# Editing an antibody Fv against a mycosubtilin synthase carrier domain

The target was the carrier domain of mycosubtilin synthase subunit C from Bacillus subtilis.

Target sequence: APRTELEKILAATWESVLGLERVGVSDHFFELGGDSIKSIQVSSRLYQAGYKFEIKHLFKYPTISELVPYVEPVT

Starting Fv, numbered sequentially along each chain: VH: EVQLQQSGAELVRPGALVKLSCKASGFTITNSLSHWVKQRPEQGLEWIGWIEGSLSYTIYDPRFRGKASITADTSSNTAYLQLSSLTSEDAAVYYCATETSSPTRSRWYWGQGTTLTVSA VL: DIQMTQSPSSLFASLGGKVTITCKASQDIKRLLAWFQHKPGKGPRLLIHYASRLQPGIPSRFSGSGSGRDYSFSISNLEPEDIATYYCLQDMLEYTFGGGTKLEIK

Co-folded model of the target and the binder:
Amino acid sequence: APRTELEKILAATWESVLGLERVGVSDHFFELGGDSIKSIQVSSRLYQAGYKFEIKHLFKYPTISELVPYVEPVT
Amino acid sequence: EVQLQQSGAELVRPGALVKLSCKASGFTITNSLSHWVKQRPEQGLEWIGWIEGSLSYTIYDPRFRGKASITADTSSNTAYLQLSSLTSEDAAVYYCATETSSPTRSRWYWGQGTTLTVSA
Amino acid sequence: DIQMTQSPSSLFASLGGKVTITCKASQDIKRLLAWFQHKPGKGPRLLIHYASRLQPGIPSRFSGSGSGRDYSFSISNLEPEDIATYYCLQDMLEYTFGGGTKLEIK
Repeated sequence: APRTELEKILAATWESVLGLERVGVSDHFFELGGDSIKSIQVSSRLYQAGYKFEIKHLFKYPTISELVPYVEPVT
Repeated sequence: EVQLQQSGAELVRPGALVKLSCKASGFTITNSLSHWVKQRPEQGLEWIGWIEGSLSYTIYDPRFRGKASITADTSSNTAYLQLSSLTSEDAAVYYCATETSSPTRSRWYWGQGTTLTVSA
Repeated sequence: DIQMTQSPSSLFASLGGKVTITCKASQDIKRLLAWFQHKPGKGPRLLIHYASRLQPGIPSRFSGSGSGRDYSFSISNLEPEDIATYYCLQDMLEYTFGGGTKLEIK
């Protein structure tokens, strides 16, 4: 289950992009059906929610819990 | 039916510039990656780069930076590859391809290829 | 950038037999690897994505496996239509093809 406000936002974003009802913080983006196209969609939707990250970090850190340290507020 | 129709063969002079096209039908390029791939007979397939149509975001193989420019025109549903400062090393067949996220259809579609010849 | 080393560059096999082709990445590619079939005069055809997931309509005699840097692709019960060149492609943002494997069947 998500634990922080940012983790909740990431989970909702992944659920929306992947078409899933529930995404946990330890779930693997690419095992869930993620790909390069969906990673771009995640980045775009997260930016609309006021957060940004480099797409390469999702590929290196493909769970929400791993990705969180690399997600920053949009200034 | 998904189709990628590439522009016809090109014969160009060294040092010139050429722009190849790839028109998509059966889907919009705004929700896909449009790839360009080079094939010389002895080299196999070489990935040049891709463009994501809705954001016009591009990524290139480092060996093609400064040589290749990939663009897309969403109003005509067409992706383009521009090659500059042509040399004999650029003579090849160039493929466009579309990568999709479909779980039920093919995730990749390919054009027929465009032959580029560079001659003095 | 990531290099892909594909082996062998060519091979001969018998009808009904099995072949295995390997790709080794210069770094961990997290199973982000596809396998393509390429026949002369046609564009390539996707067989497998995410290392092991068969595309719709691809026979189960095609298979893929691997993780980290080391990946394998196999064709069992070889048929004449399997004569082609096969390529791996790592699709971790900056994509890279392996060098290809030309399969001939006798």

All structures and binding outcomes described here were computed, and none was measured experimentally.

## Round 1: Light-chain position 50

The first edit was Y to K at light-chain position 50, where the tyrosine lay against target F30 and E31 and hydrogen-bonded to E31. The predicted effect was negative, leaving the starting design as the current lead.

The lysine formed a salt bridge with target D35 and a hydrogen bond to the G33 backbone, but sat near the target's positively charged K38. The pose shifted, and heavy-chain S101 and R107 lost their bonds to D35. Competition for that aspartate and charge repulsion may have outweighed the new contacts.

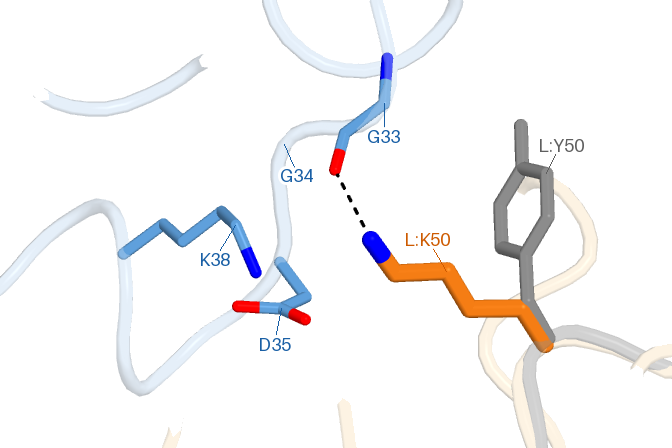
Light-chain Y to K at position 50 (old side chain gray, new orange) near target G33, D35 and K38 (blue), with the old binder overlaid on the new pose. These views use one predicted model apiece and draw its polar contacts as dashes; the discussion ignores those that don't recur across predictions.

## Round 2: Heavy-chain positions 52 and 100

The heavy chain received E to Y at position 52 and T to I at position 100. The glutamate had rested on target I40, while the threonine only grazed target D35 and I37. The variant ranked better and became the current lead, carrying both edits forward.

Heavy-chain Y52 kept the I40 contact and added a hydrogen bond to target Q41, whereas I100 remained peripheral. Heavy-chain Y57 and S101 gained packing against target I40 and I37, respectively, although R107 of that chain lost its salt bridge to target D35 and E99 lay unfavorably close to the same acid. A ring with a polar tip plausibly suited the neighboring I40 and Q41, but the edits' contributions were not separated.

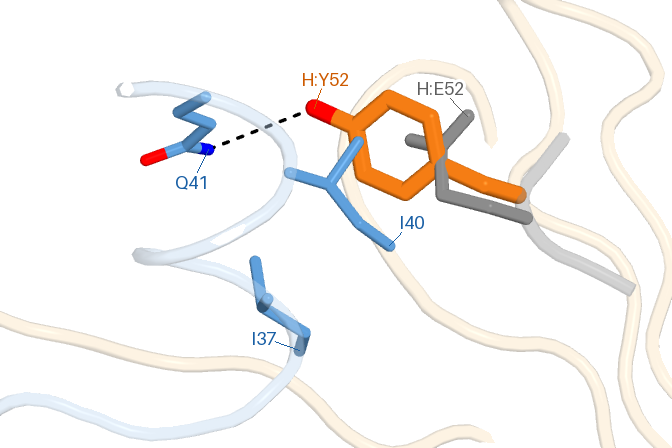
Heavy-chain E to Y at position 52, with target I37, I40 and Q41.

## Round 3: Light-chain position 93

Light-chain L93 contacted target I55 and F59, and its backbone hydrogen-bonded to target S36. Changing L to E at position 93 produced a large predicted loss, and the edit was dropped.

No reliable pose emerged. A likely cause was the cost of stripping water from a carboxylate to place it against hydrophobic side chains.

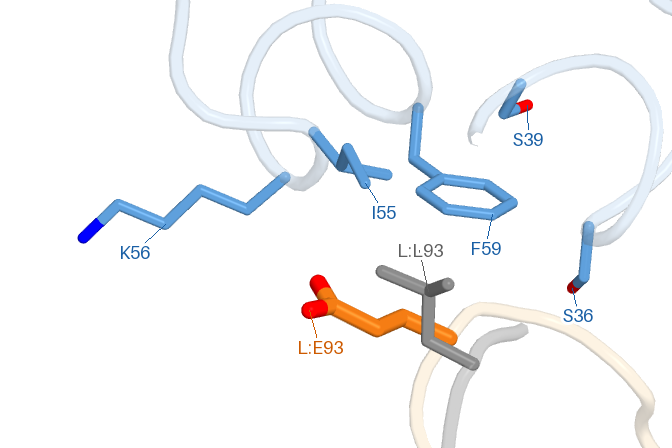
Light-chain L to E at position 93, with target S36, I55, K56 and F59.

## Round 4: Heavy-chain positions 52 and 103

This round combined Y to V at position 52 with P to E at position 103, both in the heavy chain. The tyrosine had engaged target I40 and Q41, and the proline lightly touched target L18 and K38. The pair ranked far worse than the current lead.

The complex could not be modelled with confidence. Valine lacked the reach and hydroxyl needed for the Q41 bond, and removing proline may also have loosened CDR-H3.

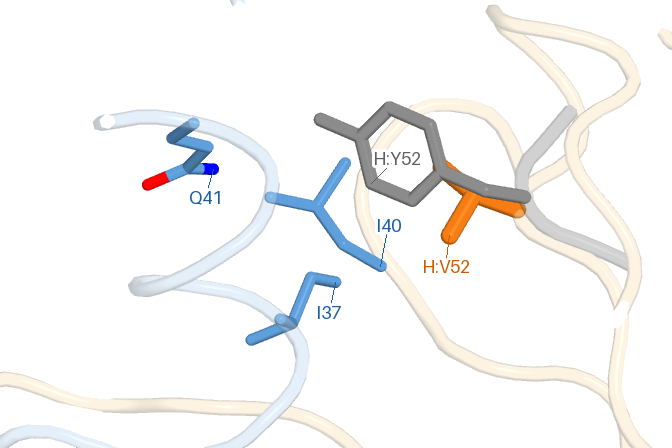
Heavy-chain Y to V at position 52, with target I37, I40 and Q41.

## Round 5: Heavy-chain position 52 and light-chain position 92

A reversion, Y to E at heavy-chain position 52, accompanied M to Y at light-chain position 92. The outgoing tyrosine had contacted target I40 and Q41, and the methionine target F59. The variant was expected to be a much weaker binder and was not kept.

Its placement on the target was uncertain. Losing the Q41 bond or crowding F59 with a rigid ring could each have contributed.

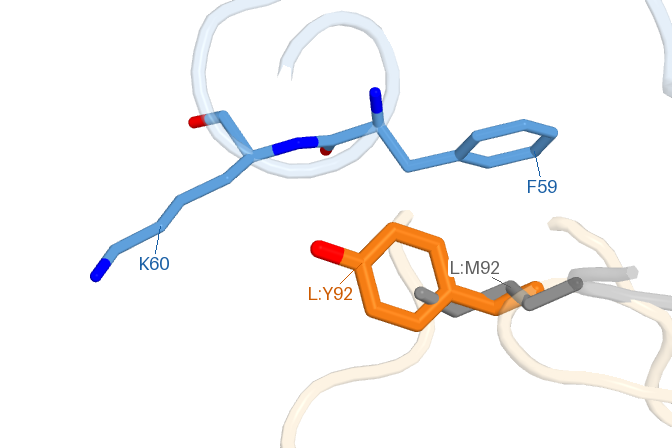
Light-chain M to Y at position 92 near target F59 and K60, with the variant overlaid on the earlier pose.

## Round 6: Light-chain position 93

The edit L to T at light-chain position 93 replaced the leucine that met target S36, I55 and F59. Its predicted effect was strongly negative, so leucine stayed.

The model gave no dependable pose. Since threonine was uncharged, the result suggested that this site needed leucine's nonpolar bulk and shape, beyond a mere absence of charge.

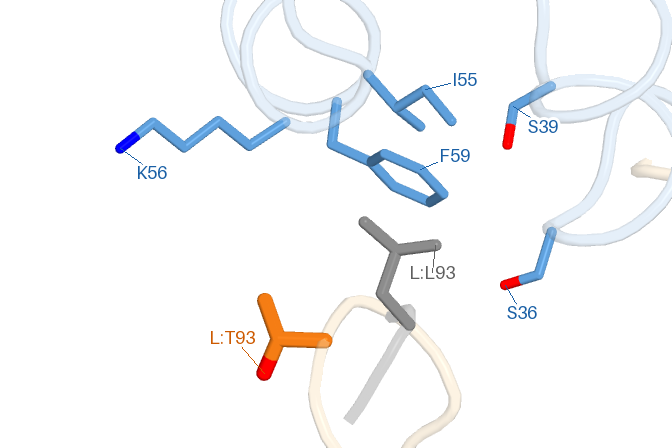
Light-chain L to T at position 93 near target S36, I55 and F59, with the variant overlaid on the earlier pose.

## Round 7: Heavy-chain position 102 and light-chain position 93

Here S to D at heavy-chain position 102 was paired with L to Y at light-chain position 93. The serine's backbone had hydrogen-bonded to target K38, and the leucine had covered target I55 and F59. A large predicted loss left the current lead in place.

The Fv adopted a different pose in which neither new residue held a consistent target contact. The larger tyrosine may not have fitted the leucine's site, although the added charge could also have mattered.

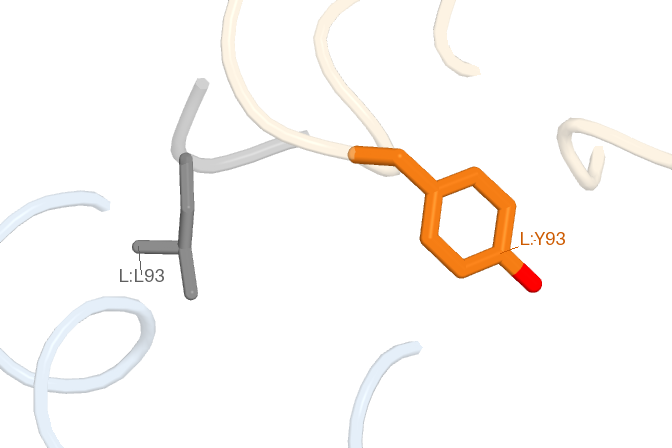
Light-chain L to Y at position 93, with the old binder overlaid on the new pose and no target residue near enough to draw.

## Round 8: Heavy-chain position 33 and light-chain position 53

The edits were L to T at heavy-chain position 33 and R to E at light-chain position 53. The leucine had leaned on target I37, while the arginine made a salt bridge with target E31 and bonded to its backbone. The design ranked far worse and was discarded.

The threonine scarcely reached I37, the glutamate found no stable partner, and light-chain Y50 lost its hydrogen bond to E31. Reduced hydrophobic cover and a charge reversal beside an acidic residue were both plausible causes.

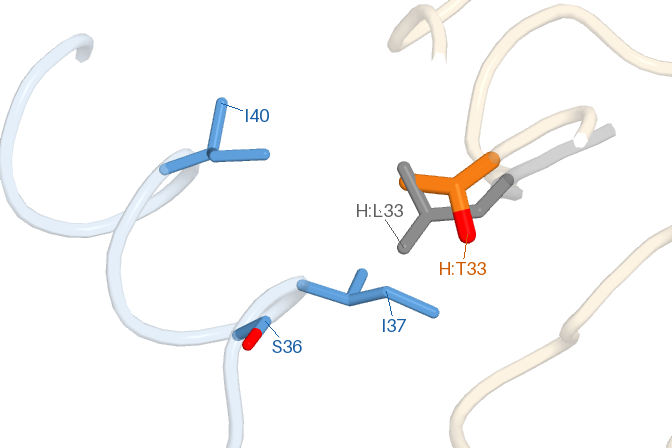
Heavy-chain L to T at position 33, with target S36, I37 and I40.

## Round 9: Heavy-chain position 33 and light-chain position 91

Heavy-chain L33 touched target I37, and the backbone of light-chain D91 hydrogen-bonded to target S36. With L to I at position 33 and D to I at position 91, the Fv was expected to be a weaker binder, and neither edit was retained.

Heavy-chain I33 contacted S36 and I37, but light-chain I91 lost the backbone bond. The polar links from light-chain Y50 and R53 to target E31 also disappeared. A bulky branched residue at 91 may have displaced its loop, though that edit was not isolated.

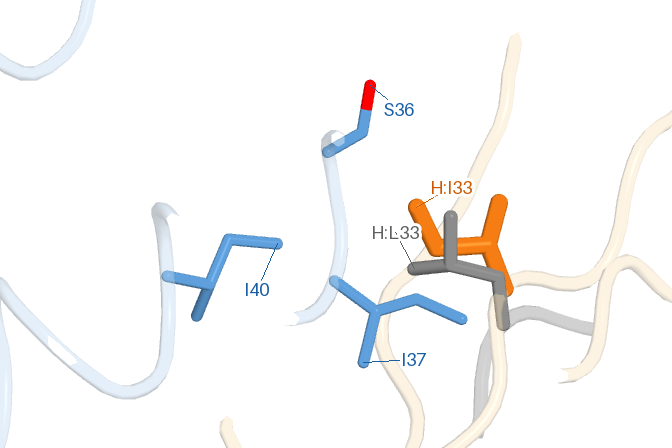
Heavy-chain L to I at position 33, with target S36, I37 and I40.

## Round 10: Light-chain position 30

In the current lead, light-chain K30 only brushed target F59 and K60. The edit K to M at position 30 gave a predicted gain, and this variant became the current lead.

The methionine settled against target F30 and F59. Its flexible, nonpolar side chain probably suited those rings better than a lysine near another positive charge. Light-chain Y50 and R53 lost their polar bonds to target E31, which suggested that these were dispensable.

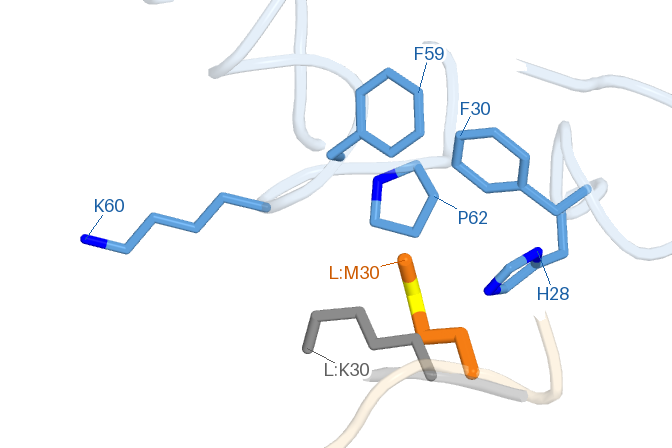
Light-chain K to M at position 30, with target F30, F59 and K60.

## Round 11: Light-chain position 91

The edit D to A at light-chain position 91 shortened a residue whose backbone bonded to target S36. The predicted effect was neutral, and the current lead kept its aspartate.

Alanine preserved the hydrogen bond. Together with round 9, this suggested that backbone placement mattered more here than the carboxylate.

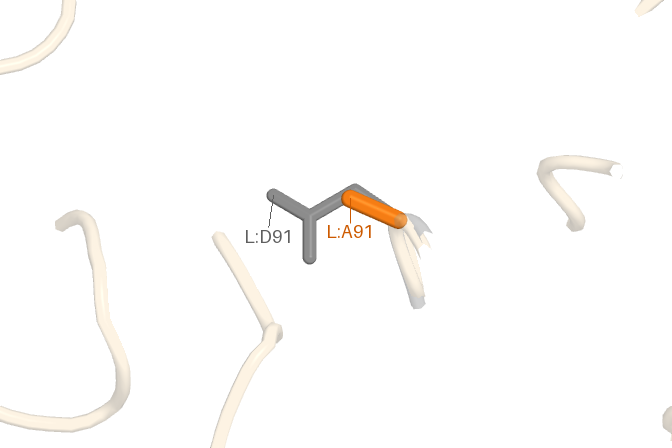
Light-chain D to A at position 91, with no target residue near enough to draw.

## Round 12: Light-chain positions 32 and 92

The light chain received L to M at position 32 and M to L at position 92. The leucine had spanned target F30 and F59, and the methionine also touched F59. The exchange ranked worse and was set aside.

Light-chain L92 still reached F59, but M32 now contacted target F30 and D35. Trading an aromatic neighbor for a charged one may have weakened the hydrophobic cluster, although either edit could have been responsible.

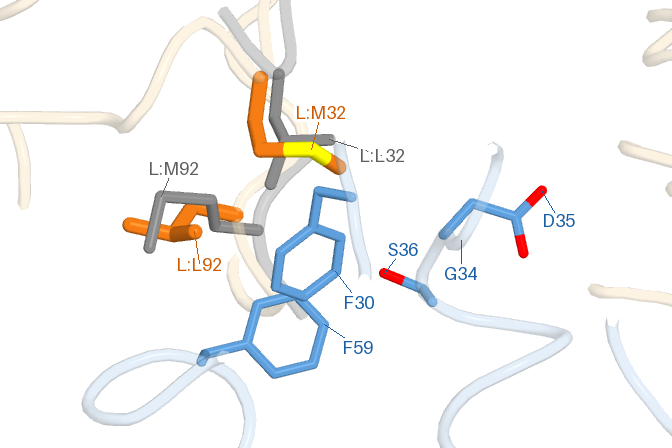
Light-chain L to M at position 32 and M to L at position 92, with target F30, D35 and F59.

## Round 13: Heavy-chain positions 52 and 103

The heavy-chain edits were Y to S at position 52 and P to Y at position 103. The original tyrosine had engaged target I40 and Q41, while the proline made only marginal contact with target K38. The predicted loss was large, and the current lead stood.

The serine hardly touched I40 and made no Q41 bond, and heavy-chain Y57 also lost I40. New contacts included heavy-chain Y103 with target L18 and G19, and heavy-chain L55 with I40. These apparently could not replace the aromatic packing around I40.

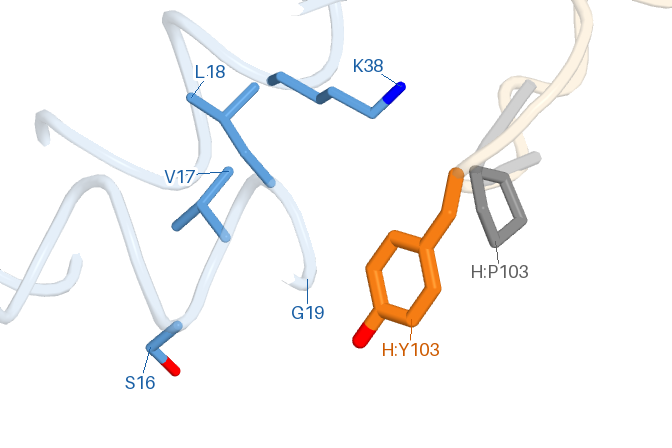
Heavy-chain P to Y at position 103, with target L18, G19 and K38.

## Round 14: Heavy-chain positions 33 and 52

This round joined L to I at position 33 with Y to D at position 52 in the heavy chain. The leucine had contacted target I37, and the tyrosine target I40 and Q41. Expected to be a far weaker binder, the variant was dropped.

The new residues still touched I37 and I40, respectively, but the Q41 bond and the contact of heavy-chain Y57 with I40 were gone. As in round 13, the tyrosine seemed to have supported its neighbor's packing, though a cost from isoleucine remained possible.

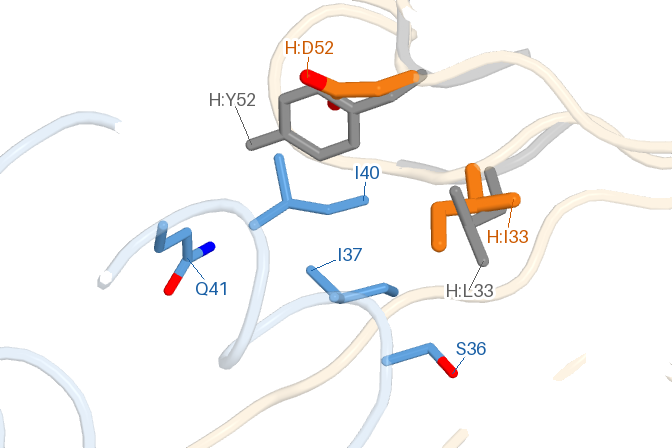
Heavy-chain L to I at position 33 and Y to D at position 52, with target I37, I40 and Q41.

## Round 15: Heavy-chain position 57 and light-chain position 50

Heavy-chain Y57 lay across target I40 and I55, and light-chain Y50 against target F30. The combination of Y to L at position 57 and Y to W at position 50 ranked about level with the current lead, which was retained.

The leucine kept only I40, and the tryptophan moved to target E31. Both sites appeared to accept other large, mostly nonpolar residues, unless opposing effects had cancelled.

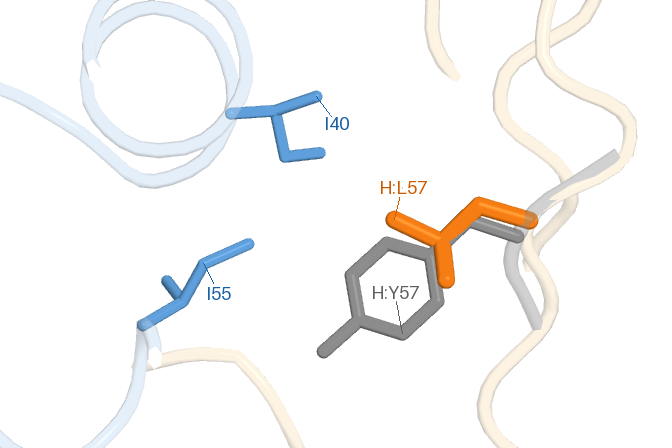
Heavy-chain Y to L at position 57, with target I40 and I55.

## Round 16: Light-chain positions 92 and 93

Adjacent light-chain residues changed, M to I at position 92 and L to Y at position 93. The methionine had touched target F59, while the leucine contacted target I55, K56 and F59 and bonded through its backbone to S36. The predicted effect was strongly negative, and neither edit advanced.

The side chains kept their partners, but the backbone bond to S36 was lost. The altered shapes may have pushed CDR-L3 out of position.

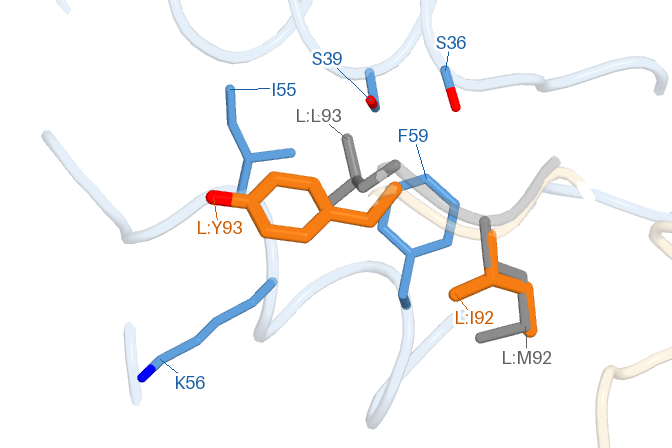
Light-chain M to I at position 92 and L to Y at position 93, with target S36, I55, K56 and F59.

## Round 17: Heavy-chain position 101

Heavy-chain S101 hydrogen-bonded to target D35 and K38 and sat against I37. Changing S to V at position 101 brought a large predicted loss, so serine was kept.

Valine touched I37 and K38 without those hydrogen bonds, and heavy-chain Y52 lost its bond to target Q41. A nonpolar group probably left the target's charged side chains shielded from water with no polar partner.

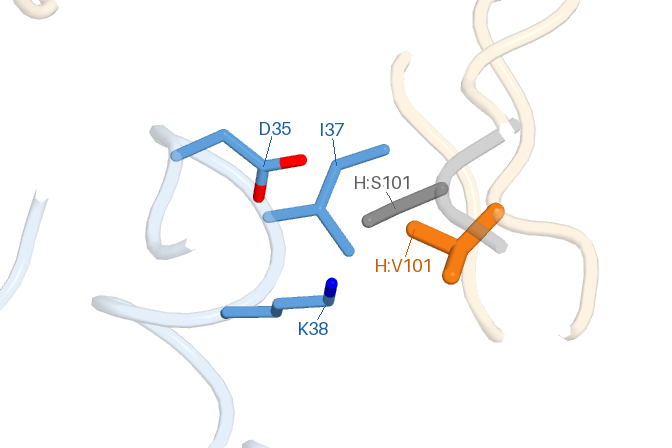
Heavy-chain S to V at position 101, with target D35, I37 and K38.

## The final design and what the predictions favored

The best design came from round 10. It carried heavy-chain E to Y at position 52 and T to I at position 100, plus light-chain K to M at position 30. It ranked far better than the start, and its interface was predicted with confidence.

Final Fv: VH: EVQLQQSGAELVRPGALVKLSCKASGFTITNSLSHWVKQRPEQGLEWIGWIYGSLSYTIYDPRFRGKASITADTSSNTAYLQLSSLTSEDAAVYYCATEISSPTRSRWYWGQGTTLTVSA VL: DIQMTQSPSSLFASLGGKVTITCKASQDIMRLLAWFQHKPGKGPRLLIHYASRLQPGIPSRFSGSGSGRDYSFSISNLEPEDIATYYCLQDMLEYTFGGGTKLEIK

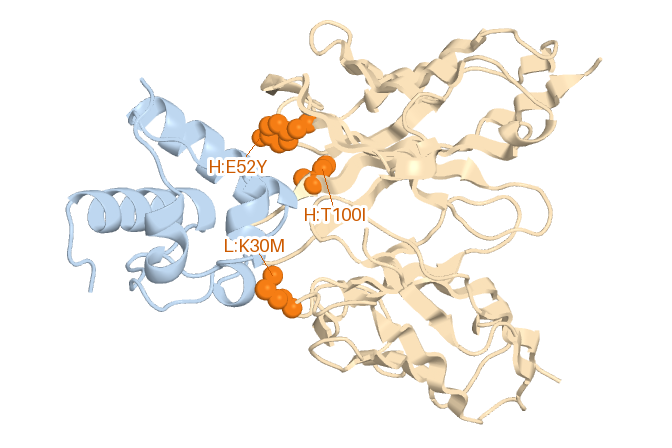
The final complex, with the target pale blue, the binder pale orange and side chains that differ from the start as orange spheres.

The predictions favored well-fitted nonpolar cover for target F30, I55 and F59, supplied by light-chain M30, L32, M92 and L93. Around target I37 and I40, they favored heavy-chain L33 and the aromatic W50 and Y52, with the tyrosine hydroxyl reaching target Q41. Heavy-chain position 57 and light-chain position 50 appeared more tolerant of other bulky residues.

Between these patches, the preferred contacts were polar: a small hydroxyl at heavy-chain 101 for target D35 and K38, a backbone bond from heavy-chain 102 to K38, and backbone bonds from light-chain 91 and 93 to target S36. Salt bridges to target E31 and D35 seemed less important, since designs improved while losing them.

The predictions argued against lysine at light-chain 30 or 50 and valine at heavy-chain 101. Above all, they favored preserving light-chain L93 and heavy-chain Y52. Every variant that replaced either ranked far worse, although the tyrosine was only ever changed alongside another edit.